Designing a nanobody against a TusA family sulfurtransferase

The target, a TusA family sulfurtransferase from Pseudomonadota, or possibly one domain of it: MGLFNRKAAPTAAVSTAPAAQVTLEDGNTYTISRVVDVLGDSCPRPQLMTKKALNEAASGAVIEVKVDNPTSMEALPTVMAAVNGTHLATLKADRYWRVFVRKN

The starting nanobody: QVQLVESGGALVQPGGSLRLSCAASGFTSEYYLMRWYRQAPGKEREWVAGIYSDSSSGKYEDSVKGRFTISRDDARNTVYLQMNSLKPEDTAVYYCAKTVYYPSGSDETYWGQGTQVTVSS

The two are predicted to dock like this:
């Protein structure tokens, strides 16, 4: 079972991010413009679909890529220059990674 | 119940040093992001530094790079901000924030109450 129920947390402040947002270590909360779902895919399809999404994206758009192939996950930052993109972060989830990239 | 408690704020002279602590209690997650923010009177809160729970190094806002260091003590559930070469413009209330990442891909952010740092000129 890879999903956990969240418990209500008594605290001075609690915020739950709206759907399609992510908070990263650079102090920003990004709105996710598009999700590229490449779960179950192996090279080169994750890289190709990510390049396609970034080529179609407006400047400043943030894209989440869901990938469960480790080699593909590691390769995604390396393709950013070809599509004028920036790798923002790679976060772990239950059985996959969430790779966040931005169109420059 | 979950809590974040900042401590270590003080009055210091320019060029001095200070270490802030952010003690976390009641959290059960092992995958999280800790951040420091600061807010000077009349200004918007600004990000200072951040560190993921699985990283040995942090990321910093440009004006504090080389002067401030964020670190973790996992045994004490505490994150530190070592502040060196302090300047009057570092005067602010410093807040820690903890973002918990859930396996589902969602996250939640919790805030401390803040600690005052004053750098007198």
């Amino acid at each position: 079972m890879g999903l956990f129920n969240r418990k209500a947390a008594p605290t001075a402040a609690v915020s739950t991010a709206p759907a399609a947002q992510v908070t990263l270590e650079d102090g920003n909360t990004y709105t996710i413009s598009r999700v590229v779902d490449v779960l179950g895919d192996s090279c080169p399809r994750p890289q190709l679909m990510t390049k396609k999404a970034l080529n179609e994206a407006a400047s400043g758009a943030v894209i989440e890529v869901k990938v469960d192939n480790p080699t593909s996950m590691e390769a995604l930052p390396t393709v950013m220059a070809a599509v004028n993109g920036t790798h923002l972060a790679t976060l772990k989830a239950d059985r996959y990674w969430r790779v966040f990239v931005r169109k420059n | 119940q979950v809590q974040l408690v900042e401590s270590g704020g003080a009055l210091v002279q320019p060029g001095g040093s200070l270490r802030l602590s952010c003690a976390a209690s009641g959290f059960t997650s092992e995958y999280y992001l800790m951040r420091w923010y600061r807010q000077a009177p009349g200004k918007e809160r600004e990000w200072v530094a951040g560190i993921y729970s699985d990283s040995s190094s942090g990321k910093y806002e440009d004006s504090v790079k080389g002067r401030f260091t964020i670190s973790r003590d996992d045994a004490r559930n505490t994150v530190y901000l070592q502040m060196n070469s302090l300047k009057p413009e570092d005067t602010a209330v410093y807040y820690c924030a903890k973002t918990v990442y859930y396996p589902s891909g969602s996250d939640e952010t919790y805030w401390g109450q803040g600690t005052q740092v004053t750098v007198s000129s």

The site centres on two stretches of the target, T23 to G27 and L91 to D94, each running from a strand into a loop. Binder residues L33, W47 and K59 lie against the first, Y31 and P103 meet the second, and Y52 and Y101 span both. Many of the hydrogen bonds go to the target's backbone.

Residues are numbered sequentially along each chain, with no antibody numbering scheme. Each candidate is made from the template, meaning the best design so far. All structures and binding effects here are computed, and none has been tested experimentally.

Q: What does P to S at position 103, in CDR3, do?

A: It is predicted to weaken binding greatly. Binder P103 rests against target D94, and their backbones share a hydrogen bond. With serine, the nanobody cannot be placed reliably. Proline's rigid ring may hold the loop in a shape that fits the target. The starting design remains the template.

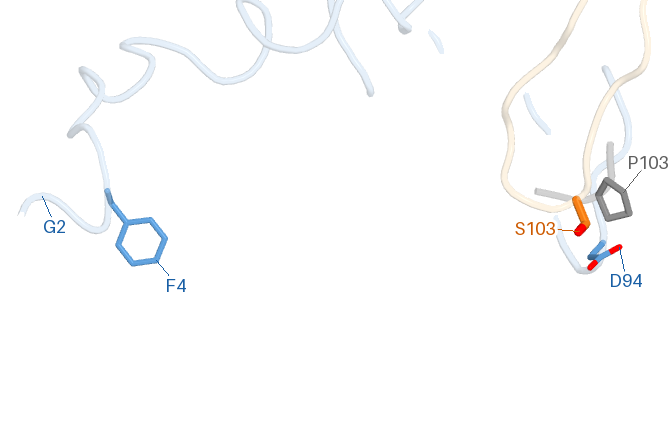
P to S at position 103, with the old side chain in gray, the new one in orange and target G2, F4 and D94 in blue. These views use one predicted model apiece and draw its polar contacts as dashes; the text goes by what most predictions agree on, which may be fewer bonds.

Q: How does R to P at position 35, in CDR1, fare with Y to W at position 102, in CDR3?

A: This candidate scores far below the template and is dropped. Binder R35 only grazes target T23, L24 and G27, and binder Y102 has no lasting contact, yet no dependable pose emerges. The old contacts explain little, though proline might disturb the nanobody's own backbone.

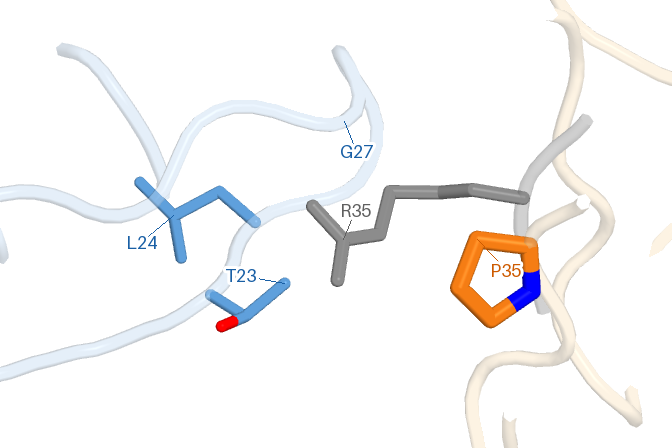
R to P at position 35, with target T23, L24 and G27.

Q: What comes of D to E at position 107, in CDR3?

A: The modelled interface improves greatly, and this candidate becomes the template. Aspartate scarcely reaches target Q21, V22 and T23. In a shifted pose, glutamate lies against V22 and T23 and hydrogen-bonds to both the backbone and the side chain of T23. The charge is unchanged, so the gain probably comes from the reach of the extra methylene group.

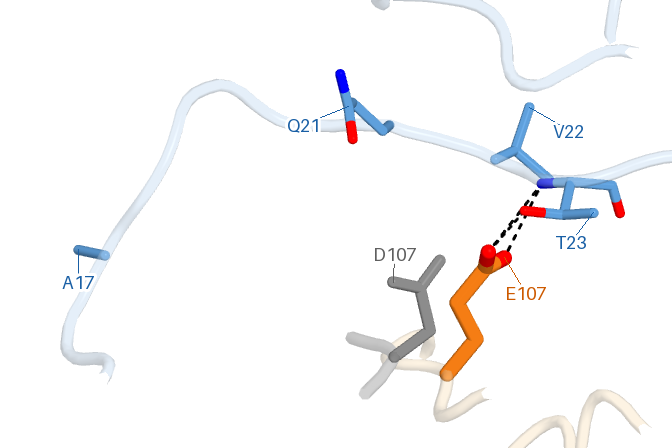
D to E at position 107, with target A17, Q21, V22 and T23.

Q: What if CDR3 takes Y to V at position 101 and G to W at position 105?

A: The result is expected to be a much weaker binder and is not kept. Binder Y101 hydrogen-bonds to the backbone of target T23 and leans on target L91, while the backbone of binder G105 bonds to target R98. The candidate has no trustworthy pose. Valine may be too short, or tryptophan too bulky, and their effects cannot be separated.

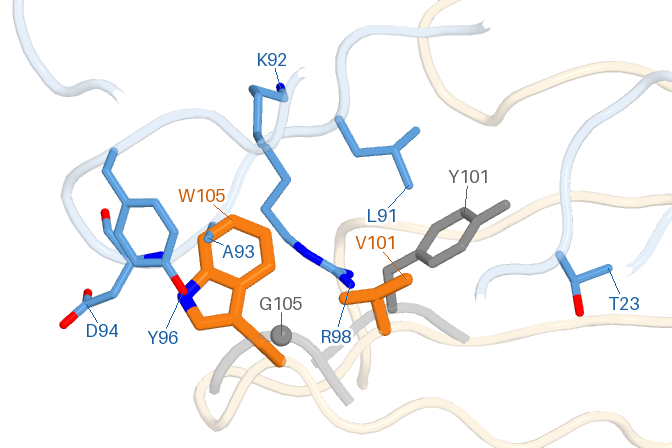
Y to V at position 101 and G to W at position 105, laid onto the template's pose, with target T23, L91 to D94, Y96 and R98.

Q: Does E to M at position 108, in CDR3, make a difference?

A: The candidate scores about level with the template, which keeps E108. Neither side chain holds a steady contact with the target, which probably explains why removing the charge matters so little.

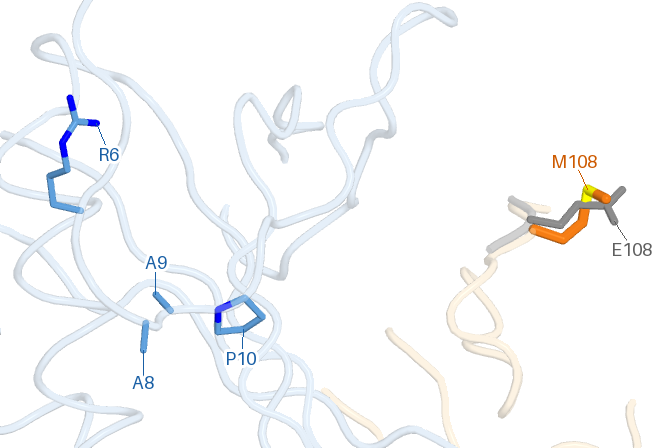
E to M at position 108, with target R6, A8, A9 and P10.

Q: What about R to T at position 35 with D to Y at position 54, in CDR2?

A: The pair is predicted to strengthen binding, and both replacements enter the template. Binder D54 forms a salt bridge with target K92. Tyrosine instead lies against target L91 and K92 and hydrogen-bonds to the backbone of target T90 and K92, a mix that plausibly suits an exposed strand. Binder T35 gives up the arginine's faint contacts.

The pose also moves. Binder Y31 gains contact with target A93 and D94 but loses its packing on L91 and its bond to the K92 backbone, and binder Y37 loses its bond to target G27. Neither replacement can take the credit alone.

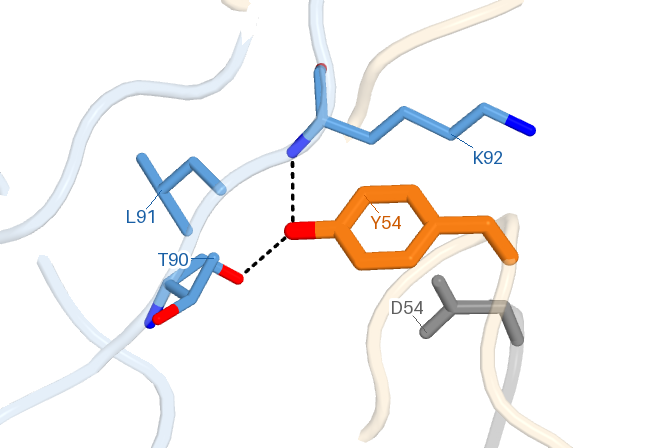
D to Y at position 54, with target T90, L91 and K92.

Q: What follows from Y to D at position 54 together with Y to L at position 102?

A: The modelled interface deteriorates sharply, so the template stands. In an altered pose, aspartate has no lasting contact, not even its former salt bridge, and binder Y31 leaves target A93 and D94. Position 102 has no steady contact with either side chain. The loss of Y54 is thus the likelier cause, although leucine could affect the shape of CDR3.

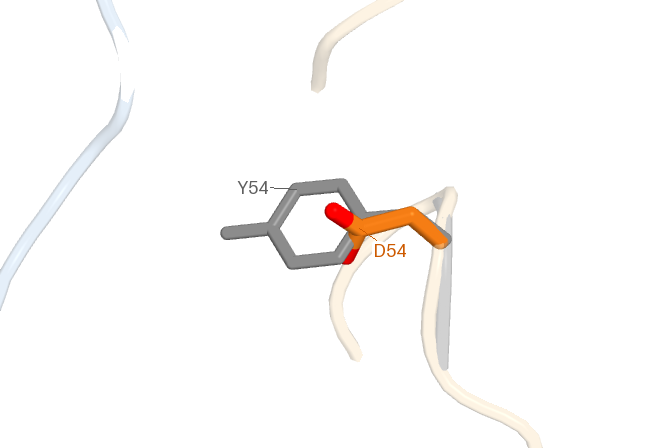
Y to D at position 54, with the old binder laid onto the new pose and no target residue near enough to draw.

Q: How do K to R at position 59, in CDR2, and Y to M at position 101 work together?

A: By the model, this candidate is far less likely to bind, and it is set aside. Binder K59 lies along the acidic target residues E25 and D26, but the new contacts are unknown because the placement is uncertain. Arginine keeps the charge, whereas methionine lacks the ring and hydroxyl of Y101, so suspicion falls mainly on position 101.

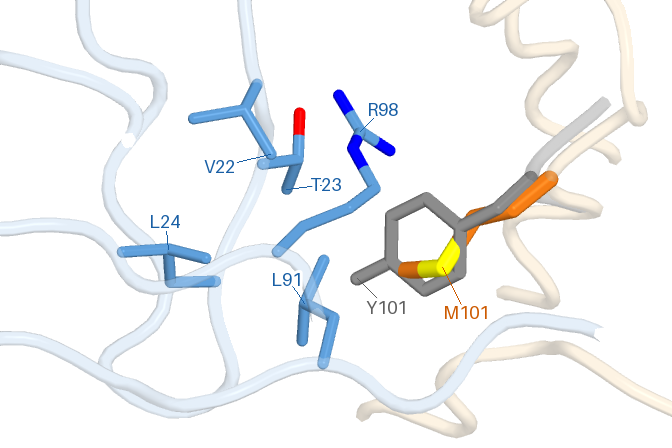
Y to M at position 101, laid onto the template's pose, with target V22, T23, L24, L91 and R98.

Q: What is the effect of E to D at position 107 in the current template?

A: The candidate scores below the template, and E107 stays. Aspartate keeps the hydrogen bond to the backbone of target T23 but loses the bond to its side chain, along with the packing on target V22 and T23. This again suggests that length matters here.

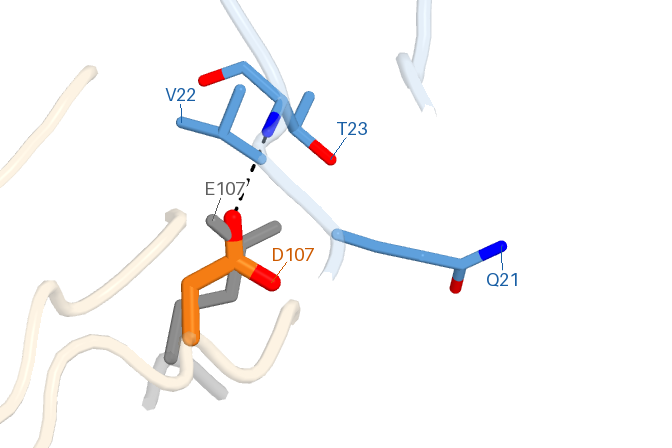
E to D at position 107, with target Q21, V22 and T23.

Q: What happens with G to D at position 105?

A: Predicted binding is about the same, and the template keeps glycine. Aspartate retains the backbone bond to target R98, packs against that residue, forms salt bridges with target K66 and R98, and hydrogen-bonds to target Y96. It also sits near the like charge of target E64. That repulsion, plus the cost of stripping water from charged groups, may cancel the gains.

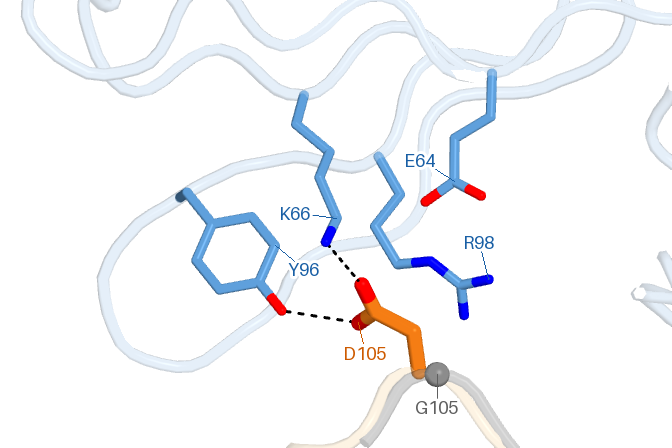
G to D at position 105, with target E64, K66, Y96 and R98.

Q: How does a candidate with Y to K at position 54 and Y to F at position 101 compare?

A: It is expected to be a far weaker binder and goes no further. Lysine touches only target K92, without the tyrosine's backbone bonds. Phenylalanine still meets target L91 but has no hydroxyl to offer the backbone of target T23. Binder K59 also loses contact with target D26. The missing hydrogen bonds at either position could account for the drop.

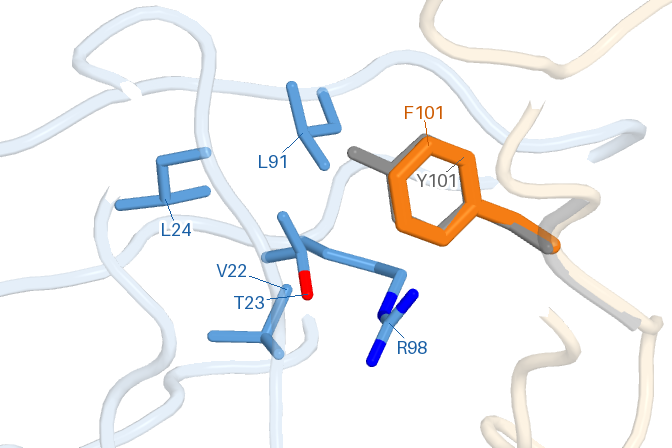
Y to F at position 101, with target V22, T23, L24, L91 and R98.

Q: What do Y to F at position 52, in CDR2, and E to V at position 107 bring?

A: Together they score far below the template and are discarded. Binder Y52 sits against target E25 and L91 and hydrogen-bonds to the E25 backbone. The replacements remove both its hydroxyl and the carboxylate that engages target T23. No convincing pose is found, so this candidate alone cannot show which loss matters.

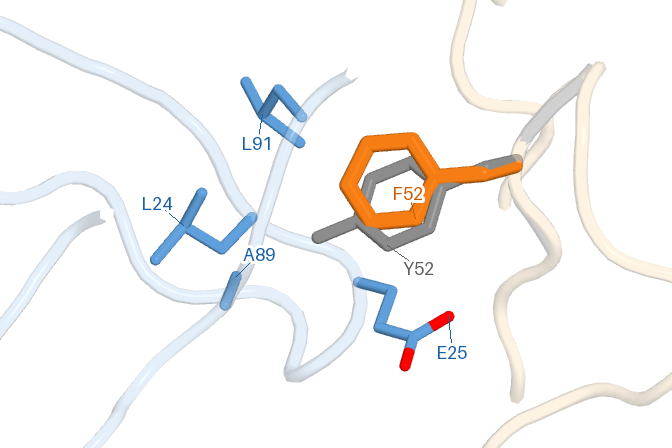
Y to F at position 52, laid onto the template's pose, with target L24, E25, A89 and L91.

Q: And Y to F at position 52 by itself?

A: The modelled interface is about as good as before, and the template keeps tyrosine. Phenylalanine gives up the hydrogen bond but nestles against target L24, E25, A89 and L91. Binder K59 parts from target D26, and binder G105 loses its bond to target R98. Broader nonpolar packing may compensate. This points to valine at position 107, alone or in combination, as the previous candidate's problem.

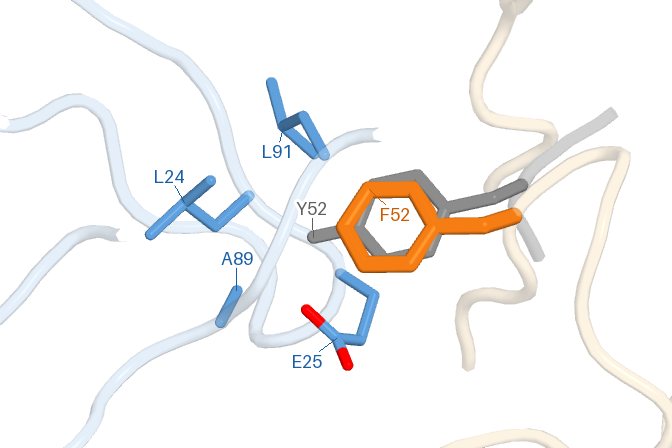
Y to F at position 52, with target L24, E25, A89 and L91.

Q: What results from L to Y at position 33, in CDR1, and I to F at position 51, in CDR2?

A: Binding is predicted to weaken markedly, and neither is adopted. Binder L33 fits against target T23, L24 and E25, while binder I51 just brushes E25. The candidate settles into no reliable position. The larger rings may crowd the interface or the nanobody's own interior.

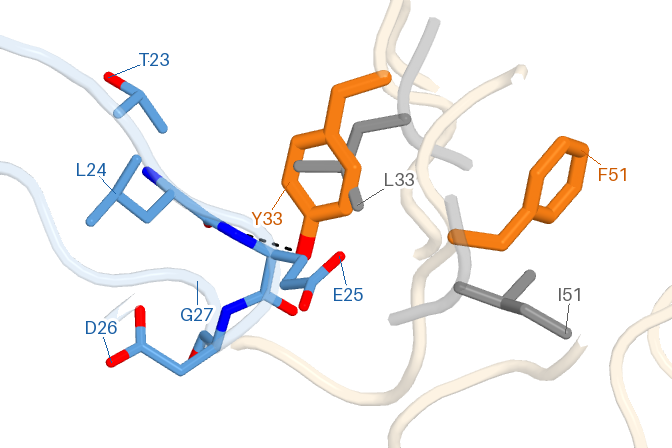
L to Y at position 33 and I to F at position 51, with target T23 to G27.

Q: What about L to F at position 33 with Y to L at position 54?

A: This candidate is much less likely to bind, by the model, so the template is unchanged. Phenylalanine touches the same target residues as binder L33, but leucine at position 54 keeps only the packing on target K92. Binder Y52 leaves target E25 and bonds to the K92 backbone, while binder K59 trades target D26 for a bond to the backbone of target L88. The lost Y54 bonds, the rearrangement or both may be responsible.

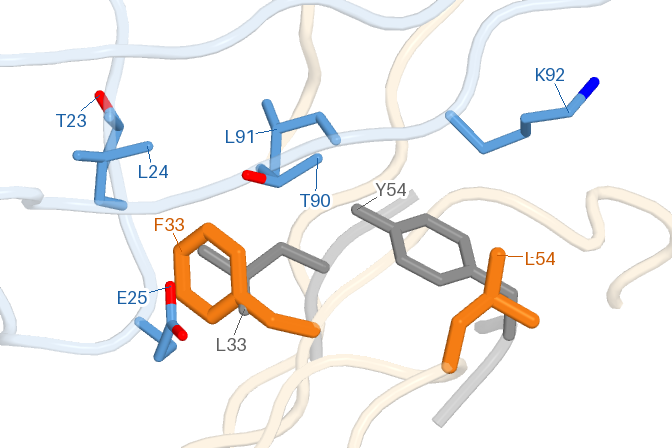
L to F at position 33 and Y to L at position 54, with target T23 to E25 and T90 to K92.

Q: How do Y to R at position 52 and E to S at position 107 turn out?

A: The candidate scores far below the template and is dropped. Its pose is too uncertain to assign contacts. Arginine puts a charge where a ring meets target L91, and serine is probably too short to match the hold of glutamate on target T23. Either could be costly.

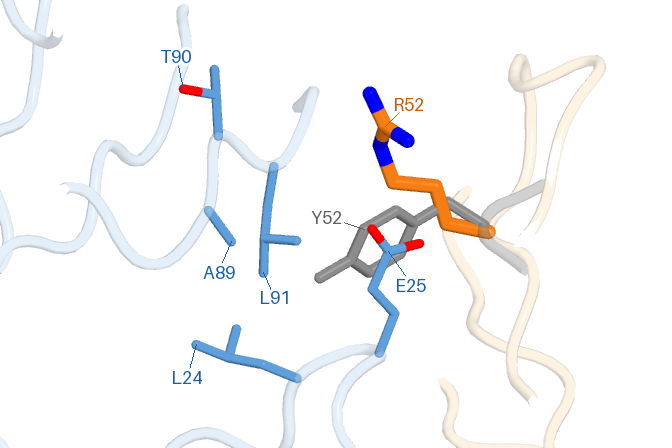
Y to R at position 52, laid onto the template's pose, with target L24, E25, A89, T90 and L91.

Q: What does Y to Q at position 101 do?

A: The modelled interface deteriorates severely, and Y101 stays. Glutamine can form hydrogen bonds, yet here it only skims target T23 and L91. As the pose shifts, binder Y52 gains contact with target L24, but binder Y54 loses its bond to target T90 and binder K59 leaves target D26. The tyrosine ring seems both to supply packing and to position the hydroxyl.

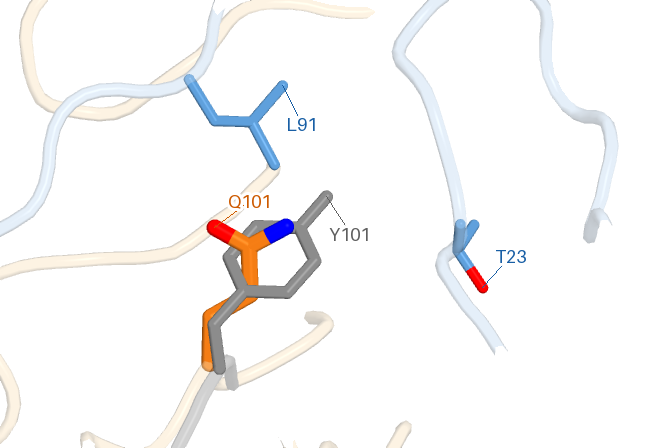
Y to Q at position 101, with the old binder laid onto the new pose, beside target T23 and L91.

The best design overall carries R to T at position 35, D to Y at position 54 and D to E at position 107. It is expected to be a much stronger binder than the start, though its interface is predicted with only moderate confidence.

Its sequence: QVQLVESGGALVQPGGSLRLSCAASGFTSEYYLMTWYRQAPGKEREWVAGIYSYSSSGKYEDSVKGRFTISRDDARNTVYLQMNSLKPEDTAVYYCAKTVYYPSGSEETYWGQGTQVTVSS

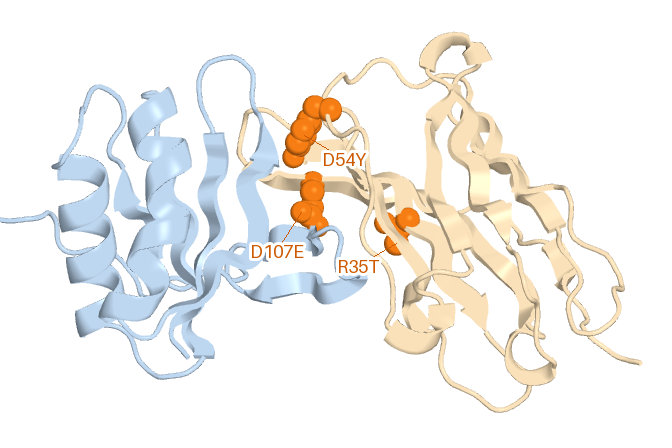
The whole final complex, with the target pale blue, the binder pale orange and the side chains that differ from the start as orange spheres.

For this target, the predictions favor side chains that pack against its strands while hydrogen-bonding to their backbone. The clearest cases are binder E107, long enough to engage target V22 and T23, and binder Y101, which bridges target T23 and L91. Tyrosine at position 54 appears to do similar work along target T90 to K92, though it is never changed alone. Position 52 accepts either tyrosine or phenylalanine. Binder Y31, L33, W47 and K59 complete the main contact surface, with their individual preferences unresolved.

The predictions argue against shortening E107, replacing Y101 or exchanging P103 for serine. From paired replacements only, they also caution against larger rings at position 33 and against giving up Y54. Added salt bridges at position 105 and methionine at position 108 bring no predicted gain.